User: The target is a PqqD family protein from Rothia: MEKQIDPLYLRAEHTAFVYETDLDDSQEGSDKLYLANLLTSELLVLEGSGPVIWDLLDEPKTANTLMTQVAETFEVSVETVEGPVLSFLSSLENQGFVQH
The starting binder is a nanobody: QVQLVESGGGLVRTGGSLRLSCAASGSISSFQITKWYRQAPGLQREWIATIVSNRNTKYASSVEGRFTGSRENEETVYLYLNNLEPEDTAVYYCEVFDFVDEERYWGQGTQVTVSS

Folding the sequences together gives this model.
């Protein structure tokens, strides 16, 4: 009997991050999050839902769990966030910020 | 193409209340963040509120406890301004970032004037 394995996504090793408001408190209301991959020197800026998803990866989670938690945060259906969440995970994995 | 229109501004006395609305024309996703800003003459634009959902809102310290944001539906967000002060006089703007189409939308603003 084959089992489908739903992989756990997590923040990649050697990733640093900081919120814009932690760097410059005059930027009250900013939702920007700066990510750096310390192995590749890749730098990425996340806004809006990206920082929310990144915060939820403070512990490893399956894509289904992430979608459910994002949907709950925005008070919308899972179907609404499925595409964007999967695209976010794929994009950050390709850039070395997320792994599974 | 989505356009945002703010309304509900006006002239009120100190201590008064107003309800601003931010209404979208066209289709936007509920997967969005709405922010409110204000700009007084000669000053930089100031962030005042972020509405992620009705259970997830944040406010600038200058307005916390007096202003309340809420989402009516996918097209309309309200900002309730209570206990207004002359320093709240400004043009109020809403901004929506829709994460499905990855577009940012702005309105033209609505004037709020608070008299002594």
């Amino acid at each position: 009997m084959e089992k489908q394995i739903d992989p756990l996504y997590l923040r990649a090793e050697h990733t640093a991050f900081v919120y814009e408001t932690d760097l410059d408190d005059s930027q009250e209301g900013s939702d920007k999050l700066y990510l750096a991959n310390l192995l590749t020197s890749e730098l990425l800026v996340l806004e809006g839902s990206g920082p929310v998803i990144w915060d939820l990866l403070d512990e490893p989670k399956t894509a289904n769990t992430l979608m459910t938690q994002v949907a709950e945060t925005f008070e919308v259906s899972v179907e609404t966030v499925e595409g964007p969440v999967l695209s976010f995970l794929s994009s950050l994995e390709n850039q070395g910020f997320v792994q599974h | 193409q989505v356009q945002l229109v703010e309304s509900g501004g006006g002239l009120v006395r100190t201590g008064g209340s107003l309800r601003l609305s931010c209404a979208a024309s066209g289709s936007i996703s509920s997967f969005q963040i709405t922010k409110w800003y204000r700009q007084a003459p000669g000053l930089q634009r100031e962030w005042i509120a972020t509405i992620v959902s009705n259970r997830n809102t944040k406010y600038a310290s200058s307005v916390e406890g007096r202003f309340t944001g809420s989402r009516e539906n996918e097209e309309t967000v309200y900002l309730y301004l209570n206990n207004l002060e002359p320093e709240d006089t400004a043009v109020y703007y809403c901004e929506v970032f829709d994460f499905v189409d990855e577009e940012r939308y702005w309105g033209q603003g609505t004037q709020v004037t608070v008299s002594s």
Where do they meet?

Model: The nanobody sits against the target's helical Ser49, Val70, Phe74, Val81 and Pro84, and nearby loops bearing Glu28, Asp31, Glu47 and Glu75. All structures and outcomes here are computed, with no binder made or assayed. Numbering is sequential along each chain, not an antibody scheme. Mutations are always the binder's, and each candidate is compared with the template, the best design so far.

User: What about Ser29 to Glu with Arg104 to Phe?

Model: CDR1's Ser29 has no stable contact, while CDR3's Arg104 forms a salt bridge with target Glu47. The pair is predicted to be very damaging. No reliable pose emerges, perhaps because it removes that bridge and adds negative charge against an acidic target.

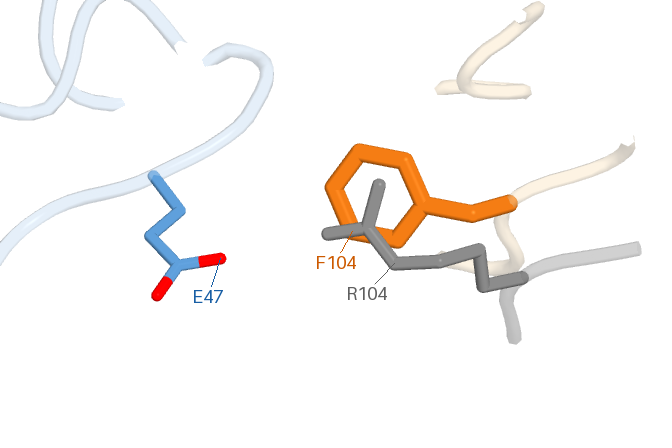
Arg104 to Phe near target Glu47, with the old side chain gray, the new orange and target residues blue. In every panel, a dashed line is a polar contact in that particular model; some don't hold up in repeat predictions, and the text doesn't count them.

User: And Gln32 to Asn?

Model: This CDR1 residue grazes target Phe74. The calculation strongly favors the mutation, making this the template. Asn grazes Phe74 too, so contacts don't explain the gain.

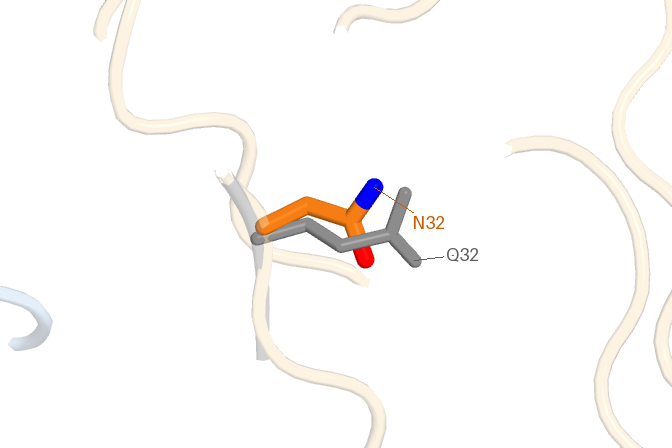
Gln32 to Asn, with no target residue close enough to draw.

User: Phe99 to Leu?

Model: In CDR3, Phe99 rests on target Gly48, Ser49 and Phe74. The mutation is strongly disfavored. The pose becomes uncertain; this template may need the larger ring.

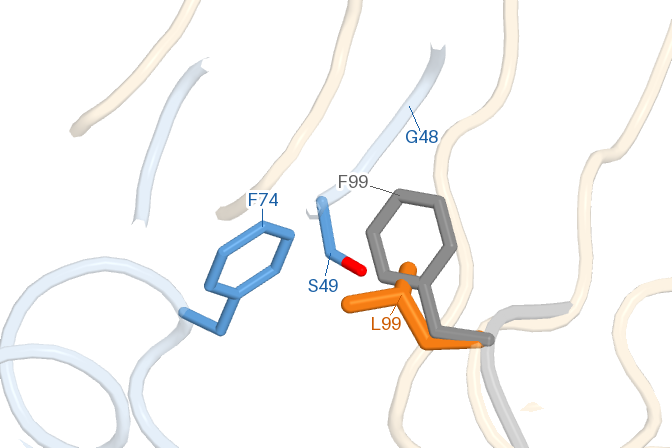
Phe99 to Leu, overlaid on the template's pose, with target Gly48, Ser49 and Phe74.

User: Asn54 to Pro?

Model: CDR2's Asn54 brushes target Glu75. Proline is predicted to be very damaging, leaving no dependable pose to explain why.

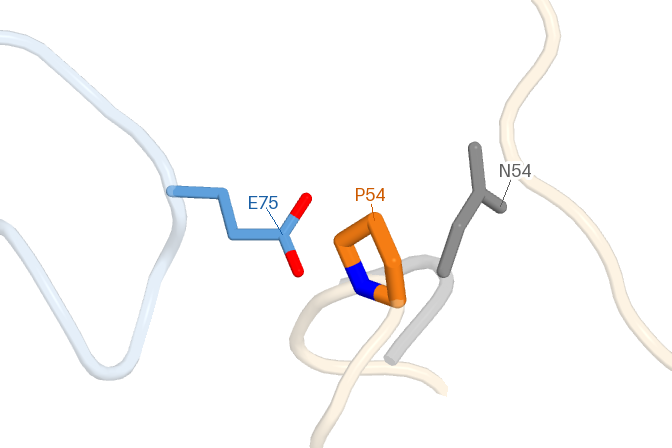
Asn54 to Pro, overlaid on the template's pose, beside target Glu75.

User: What if Asn54 to Pro comes with Phe97 to Glu?

Model: Asn54 brushes target Glu75, and CDR3's Phe97 lies on target Gly48. Together they are predicted to be advantageous and enter the template. Pro54 packs against Glu75, while Glu97 sits near the like-charged target Asp31. Glu97 evidently changes how proline fares, though the contacts don't show how.

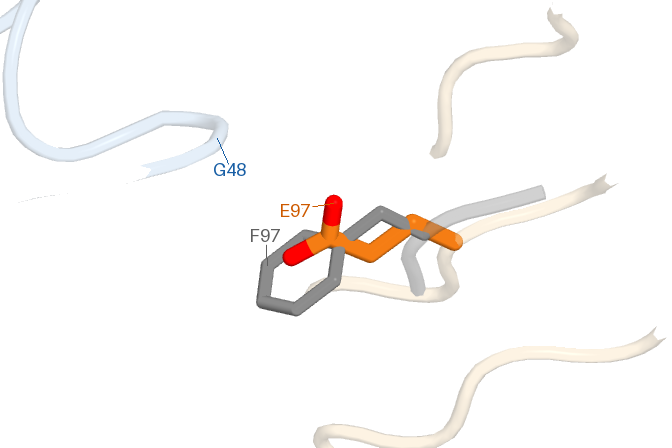
Phe97 to Glu beside target Gly48.

User: Ser53 to Asp, Pro54 to Arg and Phe99 to Tyr?

Model: CDR2's Ser53 touches target Phe74 and hydrogen-bonds to Glu75, Pro54 meets Glu75, and Phe99 covers Gly48, Ser49 and Phe74. The calculation strongly disfavors this set. Tyr keeps those contacts, but Arg54 finds no partner and binder Arg55 loses its backbone bond to Glu75. Repulsion between Asp53 and Glu75 may contribute.

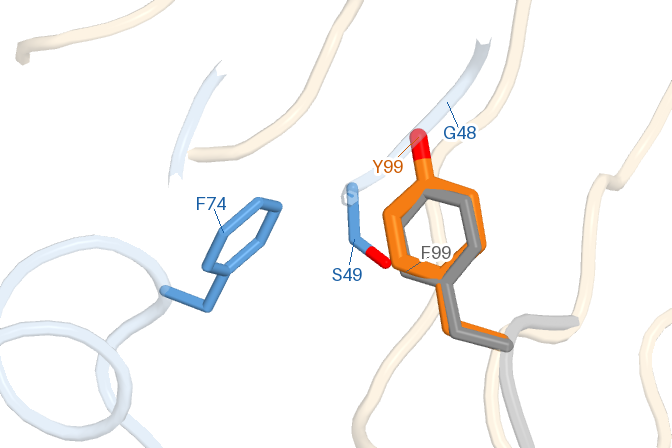
Phe99 to Tyr with target Gly48, Ser49 and Phe74.

User: Ser30 to Pro with Phe99 to Leu?

Model: CDR1's Ser30 touches target Val76; Phe99 covers Gly48, Ser49 and Phe74. This candidate is disfavored. Both positions keep their partners, but binder Ser53 loses its Phe74 contact and Glu75 hydrogen bond, possibly outweighing gains elsewhere.

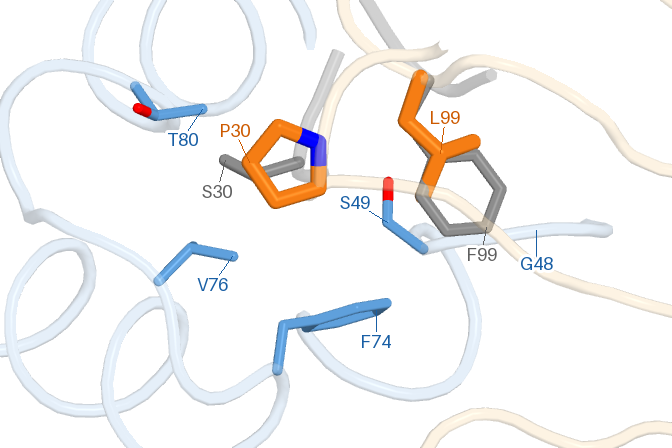
Ser30 to Pro and Phe99 to Leu, with target Gly48, Ser49, Phe74 and Val76.

User: Ser30 to Pro with Val52 to Leu?

Model: Ser30 meets target Val76, and CDR2's Val52 meets Phe74. The prediction is a large loss. Pro30 moves to target Thr80, and Leu52 holds Phe74 while binder Phe99 leaves it and Gly48, suggesting crowding.

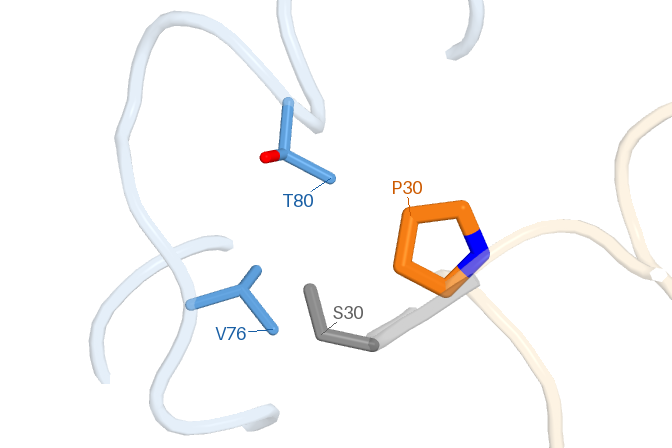
Ser30 to Pro with target Val76 and Thr80.

User: Those two plus Asn32 to Gln?

Model: Alongside those Val76 and Phe74 contacts, Asn32 skims target Phe74. This too is strongly disfavored. Pro30 again moves to Thr80, while Leu52 and Gln32 keep their predecessors' contacts. Undoing the favored Asn32 may contribute.

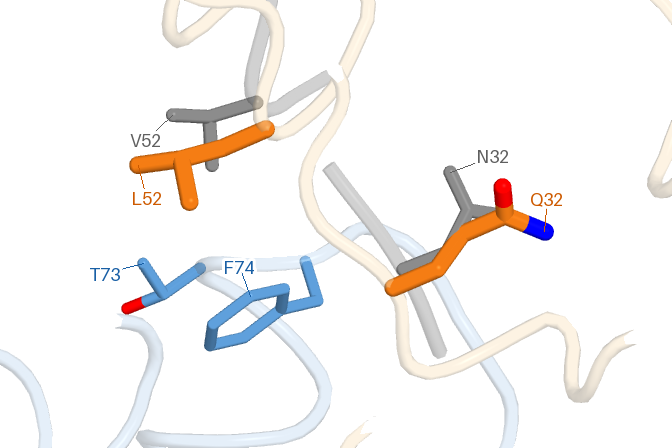
Val52 to Leu and Asn32 to Gln, with target Thr73 and Phe74.

User: Arg55 to Ala?

Model: CDR2's Arg55 lies along target Glu75 and bonds to it through its backbone. Alanine is predicted to be very damaging. It makes no lasting contact, and binder Ser53 also loses its Glu75 hydrogen bond, so Arg55 probably steadies the loop.

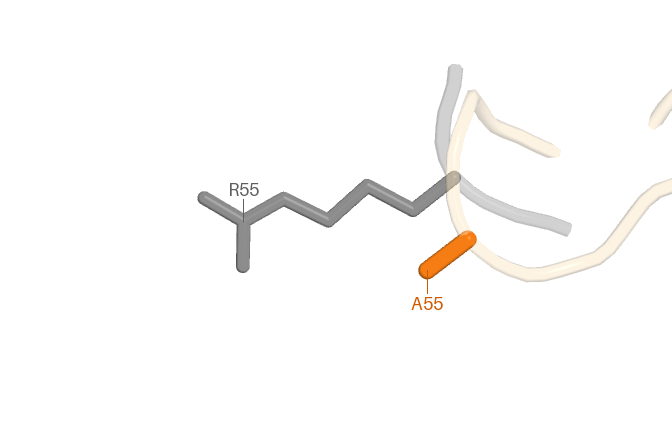
Arg55 to Ala, with the old binder overlaid on the new pose and no target residue close enough to draw.

User: Phe99 to Leu alone, on the present template?

Model: Phe99 still covers target Gly48, Ser49 and Phe74. Leucine is now predicted to be tolerated, with no real change, so the template stays. It keeps Gly48 and Phe74, and binder Phe31 and Ile33 gain contacts. Its effect apparently depends on positions 54 and 97.

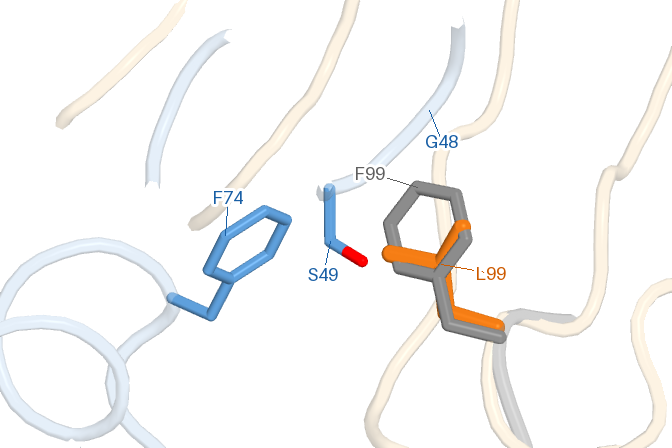
Phe99 to Leu with target Gly48, Ser49 and Phe74.

User: Phe31 to Asp, Pro54 to Lys and Val100 to Arg?

Model: CDR1's Phe31 nestles among target Ser49, Val70, Phe74, Val81 and Pro84. Pro54 meets Glu75, and CDR3's Val100 skims Thr80 and Pro84. The calculation strongly disfavors the trio. No credible pose remains, plausibly because Asp brings charge into a hydrophobic pocket.

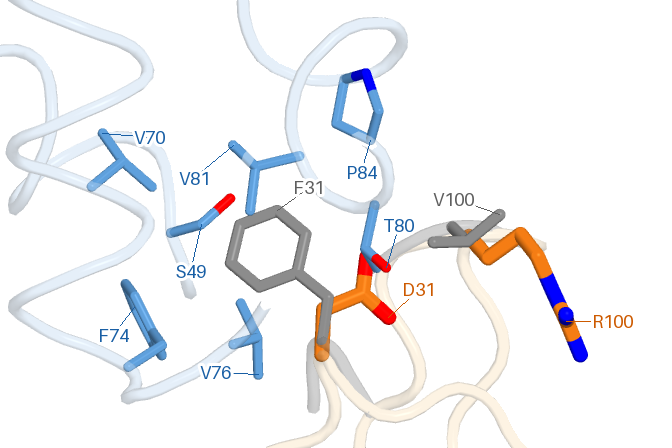
Phe31 to Asp and Val100 to Arg, overlaid on the template's pose, with target Val70, Phe74, Thr80, Val81 and Pro84.

User: Phe31 to Asp with Pro54 to Asn?

Model: Phe31 fills that pocket, and Pro54 touches target Glu75. The pair is predicted to be very damaging, again without a reliable pose. Asp31 is the shared suspect, though both candidates also remove Pro54.

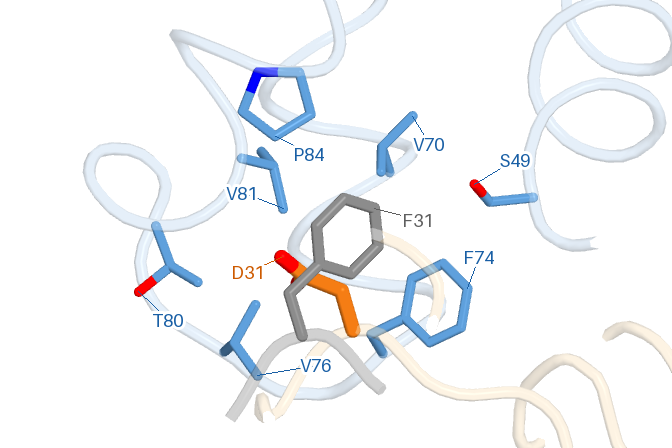
Phe31 to Asp among target Ser49, Val70, Phe74, Val81 and Pro84.

User: Ser30 to Pro, Val52 to Leu and Phe99 to Leu together?

Model: Ser30 touches target Val76, Val52 touches Phe74, and Phe99 covers Gly48, Ser49 and Phe74. The combination is favored and becomes the template. All three keep their partners, binder Phe31 adds target Thr80, and binder Asn56 bonds to target Thr73's backbone. Perhaps the smaller residue at 99 accommodates the larger one at 52.

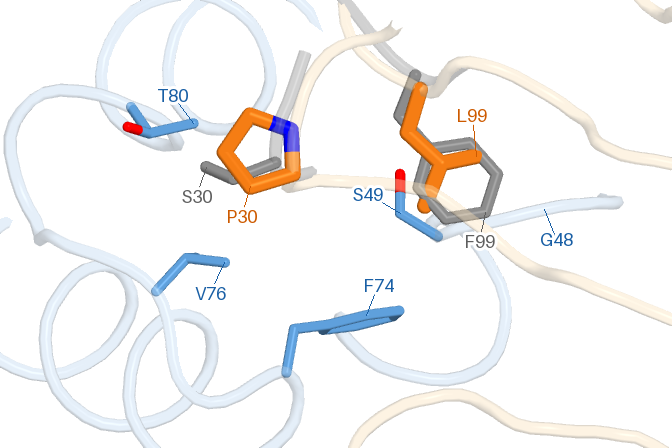
Ser30 to Pro and Phe99 to Leu, with target Gly48, Ser49, Phe74 and Val76.

User: Glu97 to Gly?

Model: Glu97 sits near the like-charged target Asp31. Its removal is strongly disfavored. Gly touches nothing steadily, the pose shifts, and binder Leu99 leaves target Gly48. Glycine's flexibility may loosen CDR3.

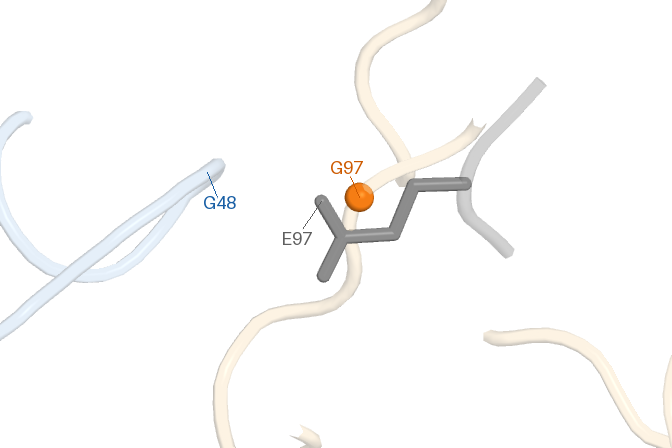
Glu97 to Gly near target Gly48.

User: Leu52 to Met, Pro54 to Arg and Arg55 to His?

Model: Leu52 meets target Phe74, while Pro54 and Arg55 meet Glu75, Arg55 with a salt bridge. The set is predicted to be tolerated, about level with the template, which stays. Met keeps Phe74, Arg54 grazes Glu75, and His55 hydrogen-bonds to Glu75 through backbone and side chain, probably substituting for the bridge.

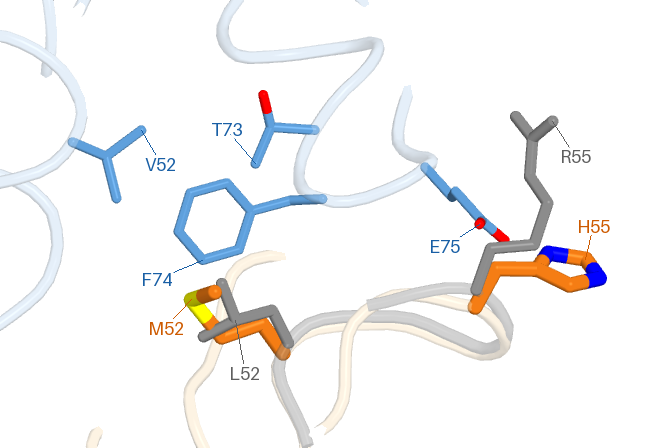
Leu52 to Met and Arg55 to His, with target Thr73, Phe74 and Glu75.

User: Phe31 to Trp?

Model: Phe31 fills its pocket, now including target Thr80. Tryptophan is predicted to be damaging. It trades Thr80 for Val76, which binder Pro30 loses, and binder Ser53 and Asn56 lose their bonds to target Thr73. The ring seems too bulky.

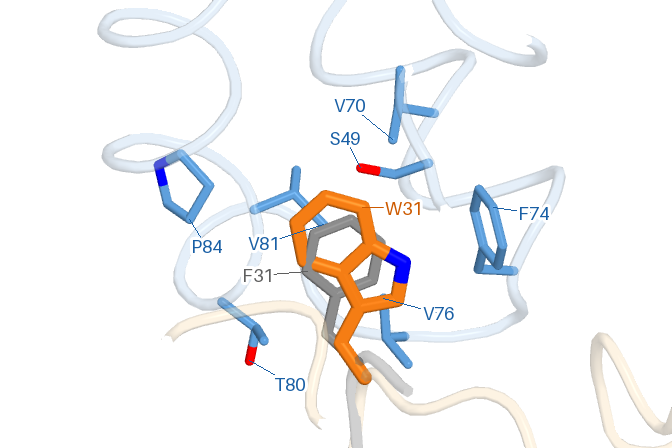
Phe31 to Trp among target Val70, Phe74, Val76, Thr80, Val81 and Pro84.

User: Phe31 to Leu with Leu99 to Lys?

Model: Phe31 occupies the pocket; Leu99 covers target Gly48, Ser49 and Phe74. The calculation strongly disfavors the pair. The pose shifts, with Leu31 keeping much of the pocket but Lys99 only brushing target Glu47 and Ser49. Lost hydrophobic packing is a likely cause.

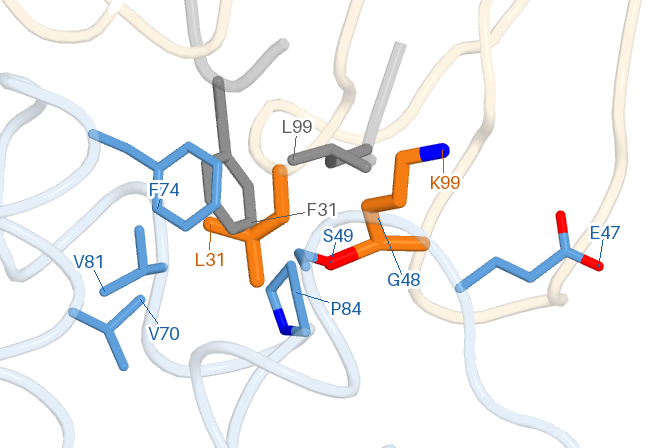
Phe31 to Leu and Leu99 to Lys, with target Glu47, Ser49, Val70 and Phe74.

User: Phe31 to Ile, Leu52 to Val and Leu99 to Phe?

Model: All three touch target Phe74, Phe31 from within the pocket. This candidate is predicted to be very damaging. Val52 keeps Phe74, but in a shifted pose Ile31 misses target Val70 and Phe99 moves to Ser49 and Phe88. Branched Ile may fit the pocket poorly.

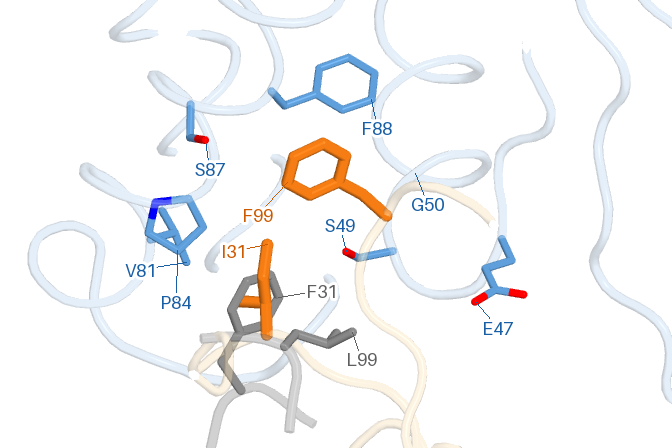
Phe31 to Ile and Leu99 to Phe, with target Ser49, Val81, Pro84 and Phe88.

User: Which design comes out best?

Model: The template carrying Pro30, Asn32, Leu52, Pro54, Glu97 and Leu99 is strongly favored over the start, with a confidently predicted interface: QVQLVESGGGLVRTGGSLRLSCAASGSISPFNITKWYRQAPGLQREWIATILSPRNTKYASSVEGRFTGSRENEETVYLYLNNLEPEDTAVYYCEVEDLVDEERYWGQGTQVTVSS

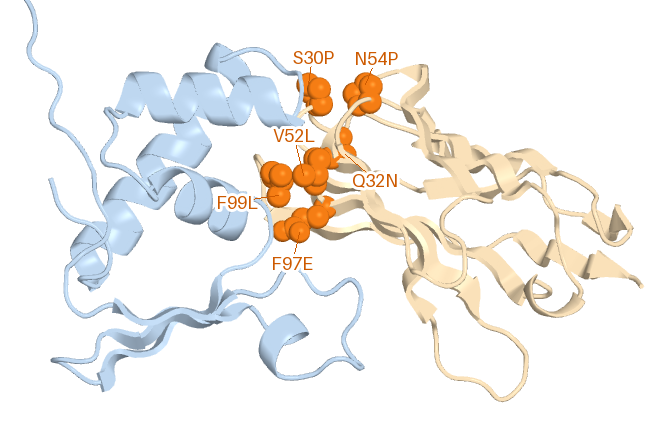
The final complex, with the target pale blue, the binder pale orange and mutated side chains as orange spheres.

User: What does this target want from a binder?

Model: The predictions favor hydrophobic packing around target Phe74, with Phe at binder position 31 in the pocket and Leu at 52 and 99, alongside Pro30. They favor hydrogen bonds from binder Ser53 and Asn56 to the target's Thr73 backbone, and a partner for target Glu75 at 55, either Arg or possibly His. Binder Lys35 and Arg104 pair with target Asp31 and Glu47, though neither is varied alone. Asn32 and Glu97 are favored for reasons their contacts don't reveal.

The predictions argue against Trp at 31, Ala at 55 and Gly at 97. Less certainly, since these come in combinations, they argue against Asp, Leu or Ile at 31, Asp at 53 and Lys at 99. Judge mutations together, because several that are disfavored in one setting belong to the best design.